# Stepwise mutation of a nanobody against a RelE/ParE family toxin

The target was a type II toxin-antitoxin system RelE/ParE family toxin from Gammaproteobacteria.

Target sequence: MVILWDEEALSEADAAAVFYQQKQPGLGQRFLDNLEDAVSRIAHHPYIYRKIEANIRKCKLPHFPYGVIYRMQADTIQIIAVMHLRQEPGYWKHRI

Starting nanobody, numbered sequentially along the chain: QLQLQESGPGLVKPSETLSLTCTVSGGSINGFLYYWGWIRQPPGKGLEWIGDIYYGGRTDYNPSLENRVTISVDTSKNQFSLKLSSVTAADTAVYYCARTPVLKSLAEYGSVRGQGTLVTVSS

A model of the two together, with the target as the first chain:
């Protein structure tokens, strides 16, 4: 299973980690650990999470108000966004 | 596309300081997702990790070199550098700057490294 990150999704993950690190020492790393766990769960069970649109799904992080927006294409998981849950739904659509 | 380019003198005299700069284009060095660092390959030998610098200026160095190594970053120029003091002929190598992912899920983005620059320590 291959994981491909959209460049803007990487930028969002980085910005979130920096934000949390500035709130509390170690919190940026906790965010990244949660994100890694979410991506790992997607990789093991890519179809378990509900579709939010055709071929696009969302996996929520358990301890942060973020979701991973992704799609499956053959043996590839494309990470489209690392979305704060208060963001406008679908703002990531230009990435597909 | 992200690119890393080494620059600096190709010849350094024994006991002096080796100084190299890595210029990063197509991406920012100021972030939480990657380590930025240096590796080298002495003639006929394998790759040797020198050290990394991370968000906030945190460094981690190869214990065998740590007393002689300084890695620093200039975010305004999107560059990071290596200084290796008190060099000897054993420090002759091809030096590469590199980006290394922090998380396993970033492994497909791999380590990205420059083309390398030969530094010879000689009188």
């Amino acid at each position: 299973m291959v994981i491909l990150w959209d460049e803007e999704a990487l930028s969002e993950a980085d910005a979130a980690a920096v934000f949390y690190q500035q709130k509390q020492p170690g919190l940026g790393q906790r965010f990244l650990d949660n994100l890694e766990d979410a991506v790992s769960r997607i990789a093991h069970h890519p179809y378990i999470y509900r579709k939010i649109e055709a071929n696009i799904r969302k996996c929520k992080l358990p301890h942060f108000p973020y979701g991973v927006i992704y799609r499956m294409q053959a043996d590839t998981i494309q990470i489209i966004a690392v979305m704060h849950l208060r963001q406008e739904p679908g703002y990531w659509k230009h990435r597909i | 596309q992200l690119q890393l380019q080494e620059s600096g003198p190709g010849l350094v005299k024994p006991s002096e300081t080796l100084s190299l700069t890595c210029t990063v284009s197509g991406g920012s060095i100021n972030g939480f997702l990657y380590y930025w660092g240096w590796i080298r390959q002495p003639p006929g030998k394998g790759l040797e990790w020198i050290g990394d610098i991370y968000y906030g200026g945190r460094t981690d160095y190869n214990p065998s070199l740590e007393n002689r190594v300084t890695i620093s970053v200039d975010t305004s120029k999107n560059q990071f550098s290596l200084k290796l003091s008190s060099v000897t002929a054993a420090d002759t190598a091809v030096y590469y700057c590199a980006r290394t992912p922090v998380l396993k899920s970033l492994a497909e983005y791999g380590s990205v490294r420059g083309q390398g620059t030969l530094v010879t320590v000689s009188s």

All structures and changes in binding described here were computed predictions, not measurements.

## 1. Y34I

The first mutation replaced Tyr34, in the nanobody's CDR1, with isoleucine. The tyrosine only grazed the target's Leu10.

The change was predicted to be deleterious, so the starting design remained the parent, the design on which the next step was built. The variant could not be placed reliably on the target. So faint a contact hardly explains the loss, and the ring may instead have supported the nanobody's own loops.

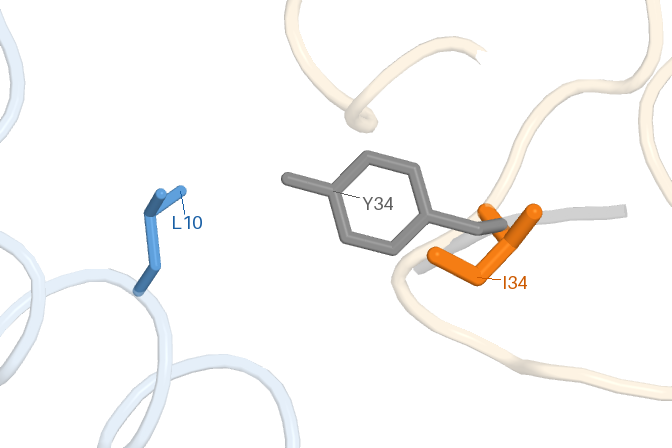
Y34I beside target Leu10, with the old side chain in gray, the new one in orange and the target residue in blue. The close-ups each come from a single predicted structure, whose polar contacts are dashed; a bond that most other predictions lack is treated as absent in the text.

## 2. L33Y

Leu33, also in CDR1, lay against the target's Leu10, Asp14 and Leu32, all in helices. This step exchanged it for tyrosine.

Tyrosine was predicted to be deleterious, and the parent kept its leucine. No dependable binding geometry emerged. One plausible reading is that a long, rigid ring with a polar tip fitted poorly where a compact aliphatic group had met the target's leucines.

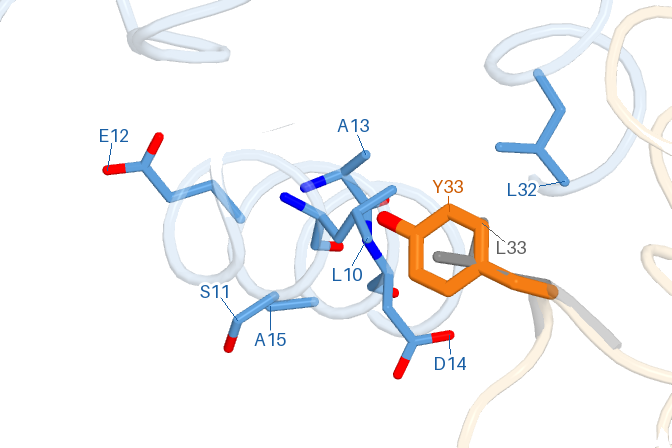
The L33Y variant laid onto the parent's pose, with target residues including Leu10, Asp14 and Leu32.

## 3. G31T

Gly31 of CDR1, which made only glancing contact with the target's Asp14, was changed to threonine.

This mutation was predicted to be strongly beneficial, and the variant became the parent. Thr31 formed a hydrogen bond to Asp14, while its neighbor Phe32 gained packing against target Val18. A small hydroxyl-bearing side chain is a natural partner for a carboxylate. Replacing glycine may also have stiffened the loop, lowering the cost of holding it in its bound shape.

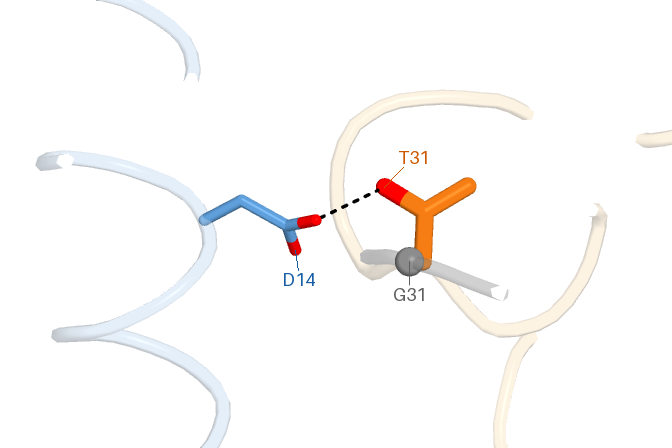
G31T shown with Asp14 of the target.

## 4. T31H

The nanobody's new Thr31, hydrogen-bonded to target Asp14, was next replaced with histidine.

The swap was predicted to be deleterious and was not carried forward. His31 still bonded to Asp14 and also packed against it. Elsewhere, nanobody Leu33 gained contact with target Leu32, and nanobody Tyr109 with target Leu4. These added contacts do not explain the result, although a ring may have suited the loop's shape less well than the small, branched threonine.

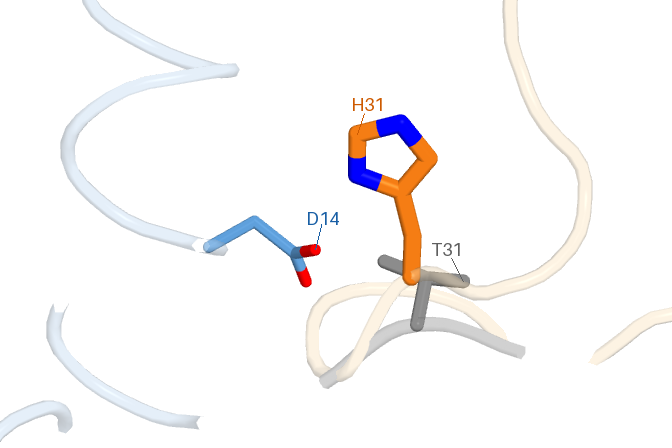
T31H next to target Asp14.

## 5. T31Y

Tyrosine was then tried at the same CDR1 position, in place of the threonine and its hydrogen bond to target Asp14.

The predicted effect was strongly deleterious, and Thr31 stayed. Modelling gave no trustworthy arrangement of the complex. Taken with glycine and histidine, the result suggested that this position favored a small polar side chain and coped less well as the group grew beyond that size.

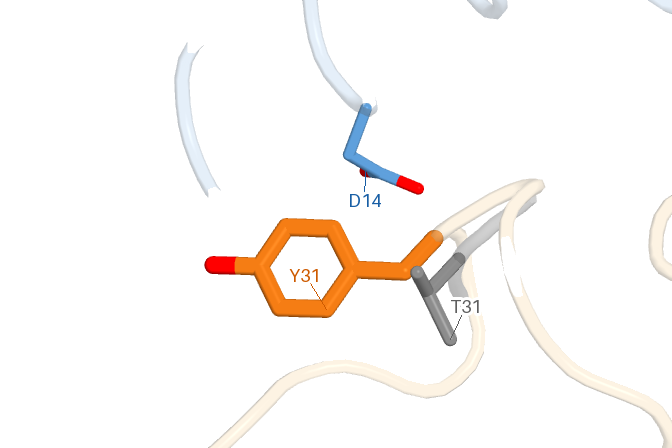
A close view of T31Y and the target's Asp14.

## 6. L33H

In the current parent, CDR1 Leu33 rested on the target's Leu10 and Asp14. This step substituted histidine.

Histidine was predicted to be strongly deleterious, leaving the parent unchanged. The variant's position on the target was too uncertain for its contacts to be read. A polar imidazole probably made a poor substitute for leucine beside Leu10, since burying its nitrogens is costly unless they find hydrogen-bond partners.

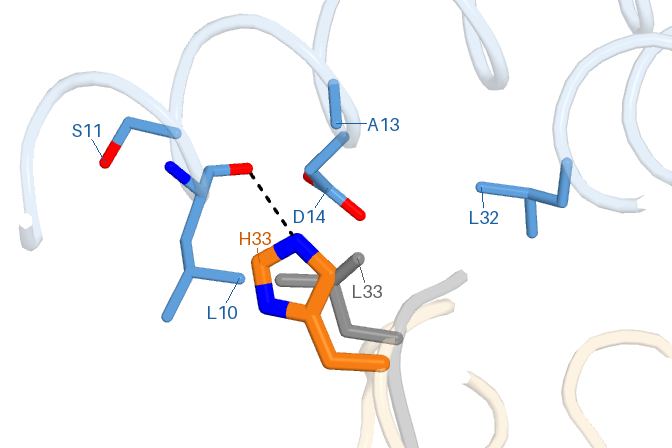
L33H among target Leu10, Ser11, Ala13, Asp14 and Leu32.

## 7. Y109Q

Tyr109 in CDR3 formed a hydrogen bond to the backbone of Trp5, on a strand of the target. It was mutated to glutamine.

Predicted to be strongly beneficial, Y109Q joined G31T in the parent. Gln109 preserved the backbone bond and also packed against Trp5, while nanobody Leu103 lost its contact with target Glu36. An amide pairs well with exposed backbone, and the slimmer, more flexible side chain may have let CDR3 settle more comfortably against the strand.

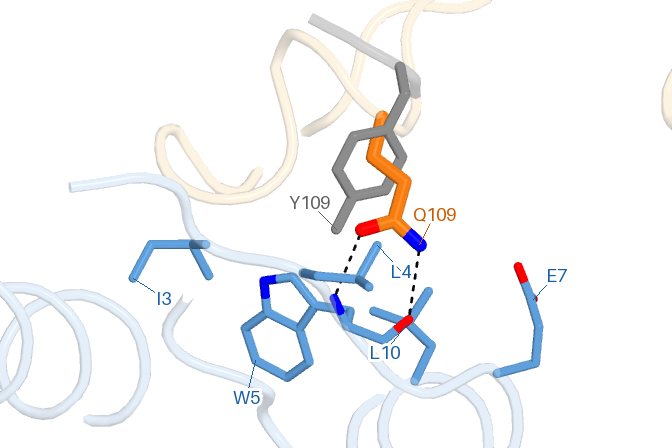
Y109Q with the target's Ile3, Leu4, Trp5, Glu7 and Leu10.

## 8. K104R

Lys104 of CDR3 used its backbone to hydrogen-bond with Glu36, on a target helix. Arginine took its place, preserving the positive charge.

The exchange was predicted to be neutral, so the parent retained lysine. Arg104 kept the backbone bond and added packing on Glu36. Nanobody Leu103 also touched Glu36 again, and nanobody Tyr54 bonded to target Gln29. These additions brought no clear advantage, perhaps because the interaction that mattered ran through the main chain, which either residue could supply.

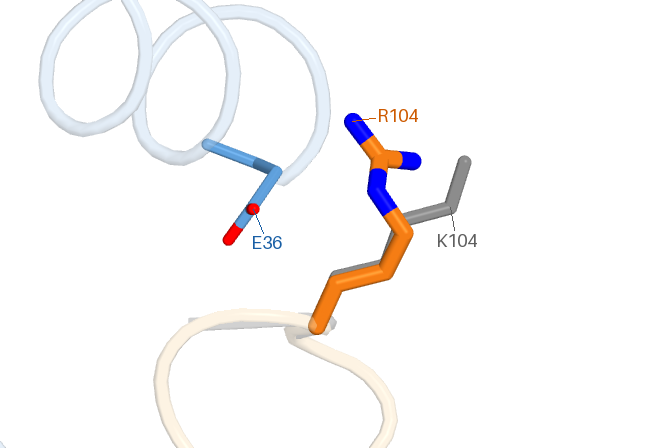
K104R alongside target Glu36.

## 9. L103H

The parent's Leu103, in CDR3, nestled against Trp5 and Leu32 of the target. This step turned it into histidine.

The mutation was predicted to be strongly deleterious and was dropped. His103 lay against target Asp33 and Glu36 instead of its former partners. Nanobody Tyr54 gained a hydrogen bond to target Gln29 and nanobody Ser105 met target Trp5, but nanobody Tyr55 left target Val18. The likeliest cost was the removal of a nonpolar side chain from a hydrophobic patch.

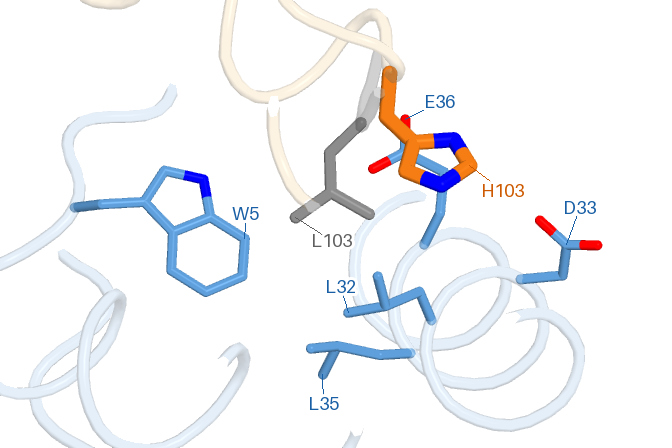
L103H with target Trp5, Leu32, Asp33, Leu35 and Glu36.

## 10. L33K

Back in CDR1, lysine replaced Leu33, which contacted the target's Leu10 and Asp14.

The prediction was strongly deleterious, and leucine was retained. Lys33 touched the same residues but formed no salt bridge with Asp14. Nanobody Leu103 gained contact with target Glu36, whereas nanobody Phe32 and Tyr55 lost target Gly28 and Val18, respectively. Placing an unpaired charge in a partly nonpolar site probably carried a penalty and disturbed the packing nearby.

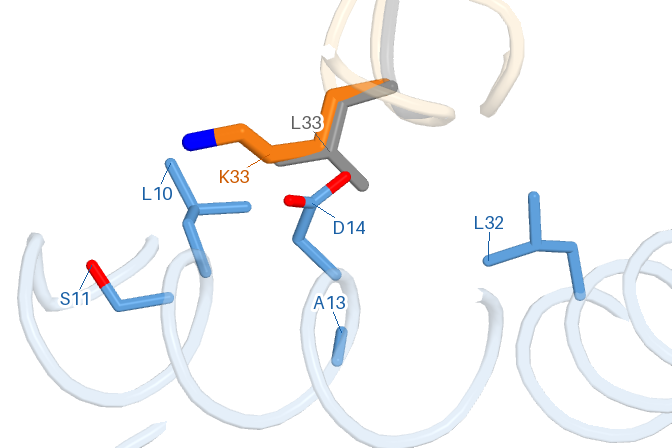
L33K and the surrounding target residues, including Leu10, Asp14 and Leu32.

## 11. F32N

Phe32 of CDR1 reached across the target's helical surface, touching Ala17, Val18, Gln21, Gly28 and Leu32, while its backbone bonded to target Asp14. It was changed to asparagine.

Asparagine was predicted to be strongly deleterious and was not kept. The nanobody adopted a different pose, in which Asn32 lay against target Leu4 and Trp5 and bonded to the Trp5 backbone. A short polar side chain presumably could not cover the surface beneath the phenyl ring, leaving the original arrangement without an anchor.

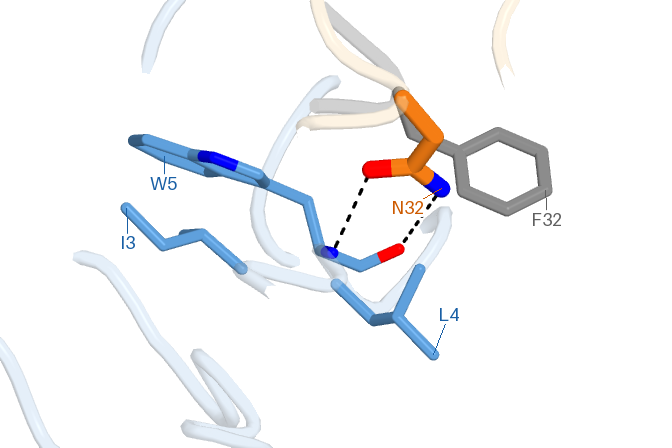
F32N near target Ile3, Leu4 and Trp5, with the parent laid onto the new pose.

## 12. L33R

This step put arginine at CDR1 position 33, where leucine sat against target Leu10 and Asp14.

Arginine was predicted to be strongly deleterious, so the parent stood. Arg33 made a salt bridge with Asp14 and touched target Val18 and Leu32, but left Leu10. The hydrogen bonds to Asp14 from nanobody Thr31 and the Phe32 backbone disappeared, as did the contact of nanobody Tyr55 with Val18.

New contacts from nanobody Phe32 and Tyr54 to target Gln29, and from nanobody Leu103 to target Leu35, did not compensate. The salt bridge appeared to displace interactions worth more than itself.

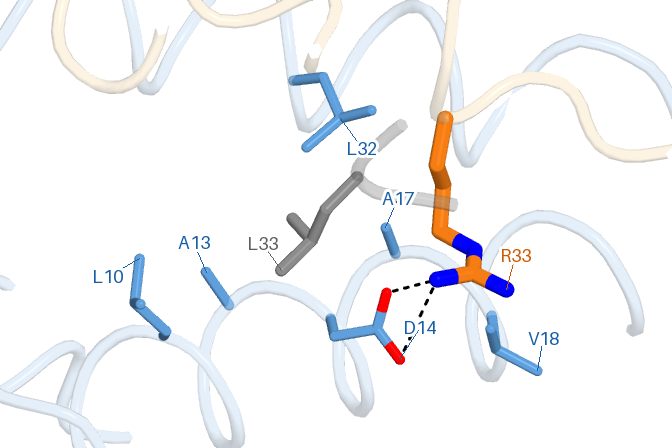
L33R with Leu10, Ala13, Asp14, Ala17, Val18 and Leu32 of the target.

## 13. F32M

Methionine was substituted for CDR1 Phe32, whose backbone bonded to target Asp14 and whose ring covered target Ala17, Val18, Gln21, Gly28 and Leu32.

This change was predicted to be beneficial, making G31T+F32M+Y109Q the parent. Met32 kept the backbone bond and all of that packing except the contact with Leu32. The contacts alone do not account for the gain. Unlike asparagine, methionine preserved a long nonpolar surface, and its flexibility may have let it follow the helices more closely than a rigid ring could.

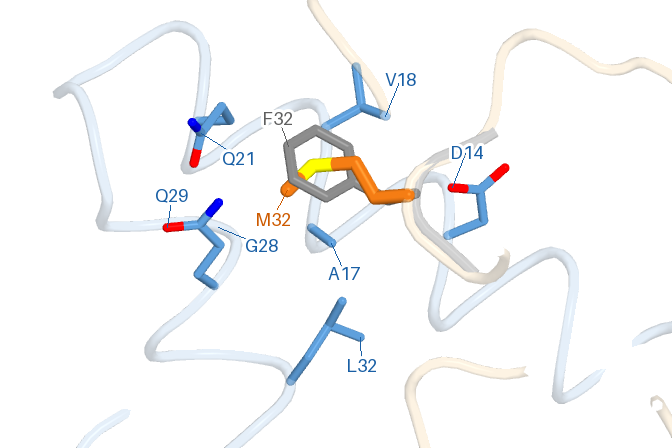
F32M with target residues including Asp14, Ala17, Val18, Gln21, Gly28 and Leu32.

## 14. L103D

Leu103 in CDR3, still resting on the target's Trp5 and Leu32, was mutated to aspartate.

A strongly deleterious effect was predicted, and the mutation was discarded. Asp103 gave up that packing and brought a negative charge close to target Glu36. The backbones of nanobody Lys104 and Ser105 lost their bonds to Glu36, and Ser105 also lost its bond to Trp5. Nanobody Leu33 and Tyr55 picked up target Leu32 and Gln21, respectively. As with histidine, lost hydrophobic contact probably hurt, here compounded by charge repulsion.

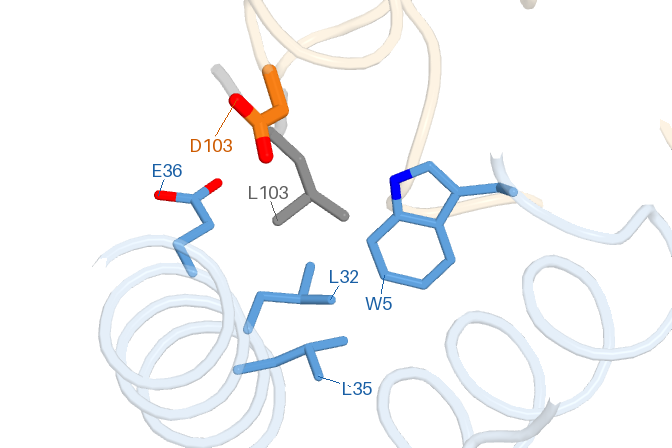
L103D beside the target's Trp5, Leu32, Leu35 and Glu36.

## 15. I29V

Ile29 belonged to CDR1 but had no persistent contact with the target. Changing it to valine shortened the side chain by one carbon.

The mutation was predicted to be neutral, and isoleucine stayed in the parent. Val29 likewise made no lasting target contact. A conservative change between branched, nonpolar residues probably left the binding loop much as it was.

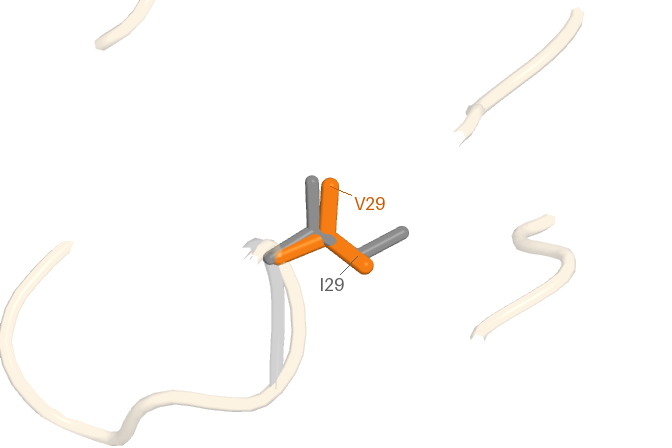
I29V, with no target residue near enough to be drawn.

## 16. R58Y

In CDR2, Arg58 only brushed the target's Gln29. This step replaced it with tyrosine.

Tyrosine was predicted to be neutral and was not adopted. Tyr58 found no consistent partner on the target. That a charged side chain could become aromatic with so little effect suggested that this peripheral position contributed little to the modelled binding.

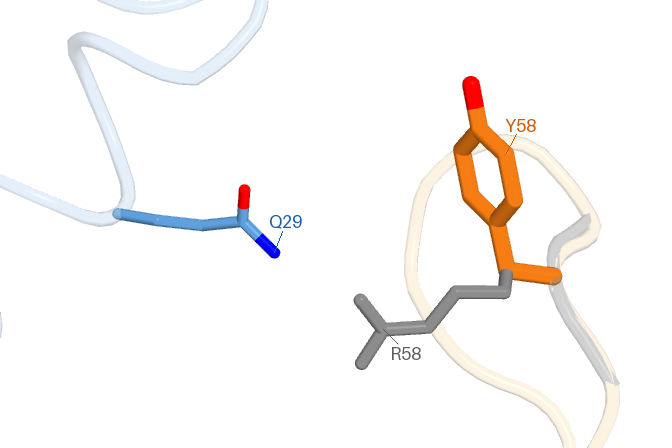
R58Y shown with target Gln29.

## 17. K104R

Arginine was tried again at CDR3 position 104, now in a parent carrying Met32. The lysine there still bonded to target Glu36 through its backbone.

Once more the predicted effect was neutral, and the parent did not change. Arg104 maintained the bond and leaned against Glu36, while nanobody Ser105 lost contact with target Val39. Agreement across both backgrounds supported a mainly backbone role, although only positively charged side chains were compared.

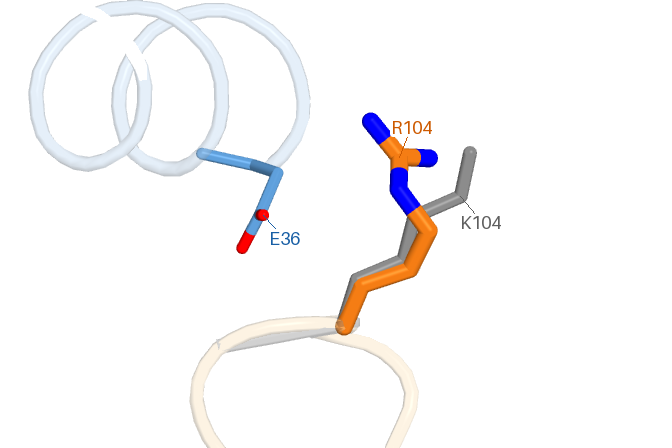
K104R and the target's Glu36 in close-up.

## 18. S105I

Ser105 of CDR3 hydrogen-bonded to the target's Trp5 and Glu36, also bonded to Glu36 through its backbone, and touched target Val39. It was exchanged for isoleucine.

The substitution was predicted to be deleterious, so serine remained. Ile105 kept the backbone bond and packed against target Ile3, Trp5, Glu36 and Val39, but the side-chain hydrogen bonds were gone. Nanobody Leu103 also traded its contact with Trp5 for one with Glu36. Broader packing apparently could not repay the loss of a well-placed hydroxyl.

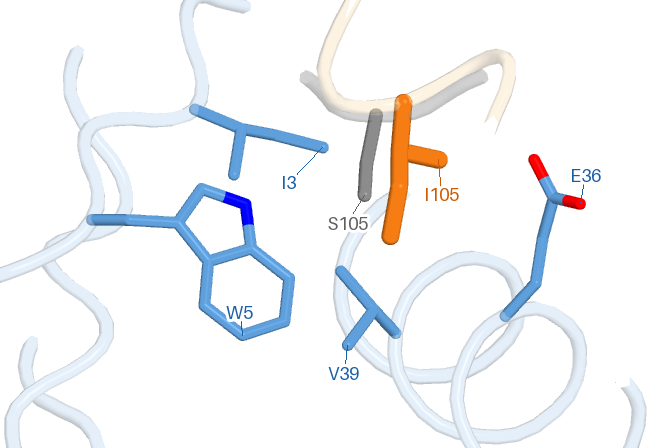
S105I among target Ile3, Trp5, Glu36 and Val39.

## 19. M32H

Histidine replaced CDR1 Met32, which lay across target Ala17, Val18, Gln21 and Gly28 and made a backbone bond to target Asp14.

This mutation was predicted to be deleterious, and methionine was kept. His32 retained the backbone bond and the contacts with Ala17 and Val18, but no longer reached Gln21 or Gly28. Nanobody Tyr55 lost Val18, while nanobody Leu103 gained target Glu36. In line with the asparagine result, a more polar residue with less reach seemed to cover this surface poorly.

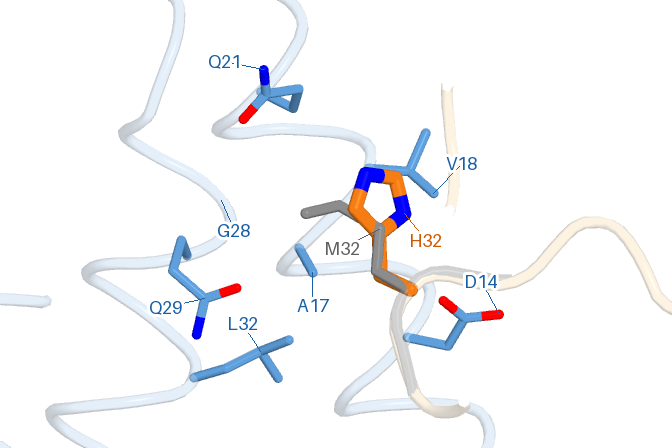
M32H with target residues including Asp14, Ala17, Val18, Gln21 and Gly28.

## The final design and what the predictions favored

The best design in the series was G31T+F32M+Y109Q. It was predicted to bind far better than the starting nanobody, and its interface was modelled with confidence.

Final sequence: QLQLQESGPGLVKPSETLSLTCTVSGGSINTMLYYWGWIRQPPGKGLEWIGDIYYGGRTDYNPSLENRVTISVDTSKNQFSLKLSSVTAADTAVYYCARTPVLKSLAEQGSVRGQGTLVTVSS

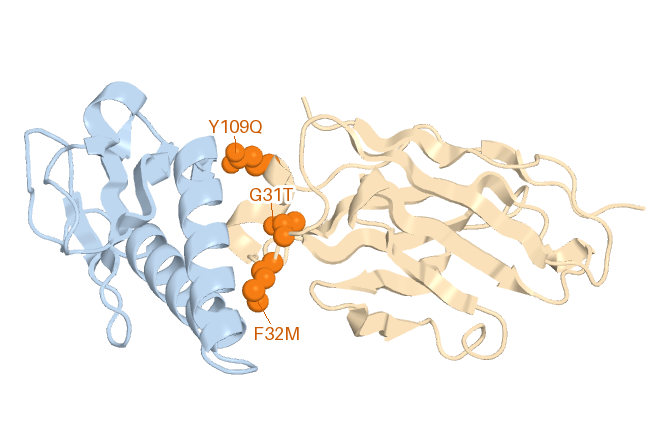
The whole final complex, with the target in pale blue, the nanobody in pale orange and the side chains that differ from the start as orange spheres.

Against the target's helices, the predictions favored a small hydrogen-bond donor followed by nonpolar side chains in CDR1. Nanobody Thr31 and the backbone of Met32 engaged target Asp14, while the flexible methionine side chain covered target Ala17, Val18, Gln21 and Gly28. Nanobody Leu33, beside target Leu10, outperformed every replacement tried, and Tyr55 of CDR2 added packing on target Val18.

In CDR3, the favored residues gathered around the target's Trp5 and Glu36. Nanobody Leu103 and Leu106 supplied hydrophobic contact with Trp5, and Gln109 both packed on it and bonded to its backbone. Glu36 was held by the nanobody backbone at positions 104 and 105 and by the small hydroxyl of Ser105. Lysine and arginine served about equally at position 104, and the mutations tried at nanobody positions 29 and 58 made little difference.

The predictions argued against rings at nanobody position 31, polar residues at 32, aromatic or positively charged residues at 33, and polar or acidic residues at 103. They also disfavored isoleucine in place of Tyr34 or Ser105. Extra contacts, even a salt bridge, did not improve predicted binding when they came at the expense of the hydrogen bonds to the target's Asp14, Trp5 and Glu36.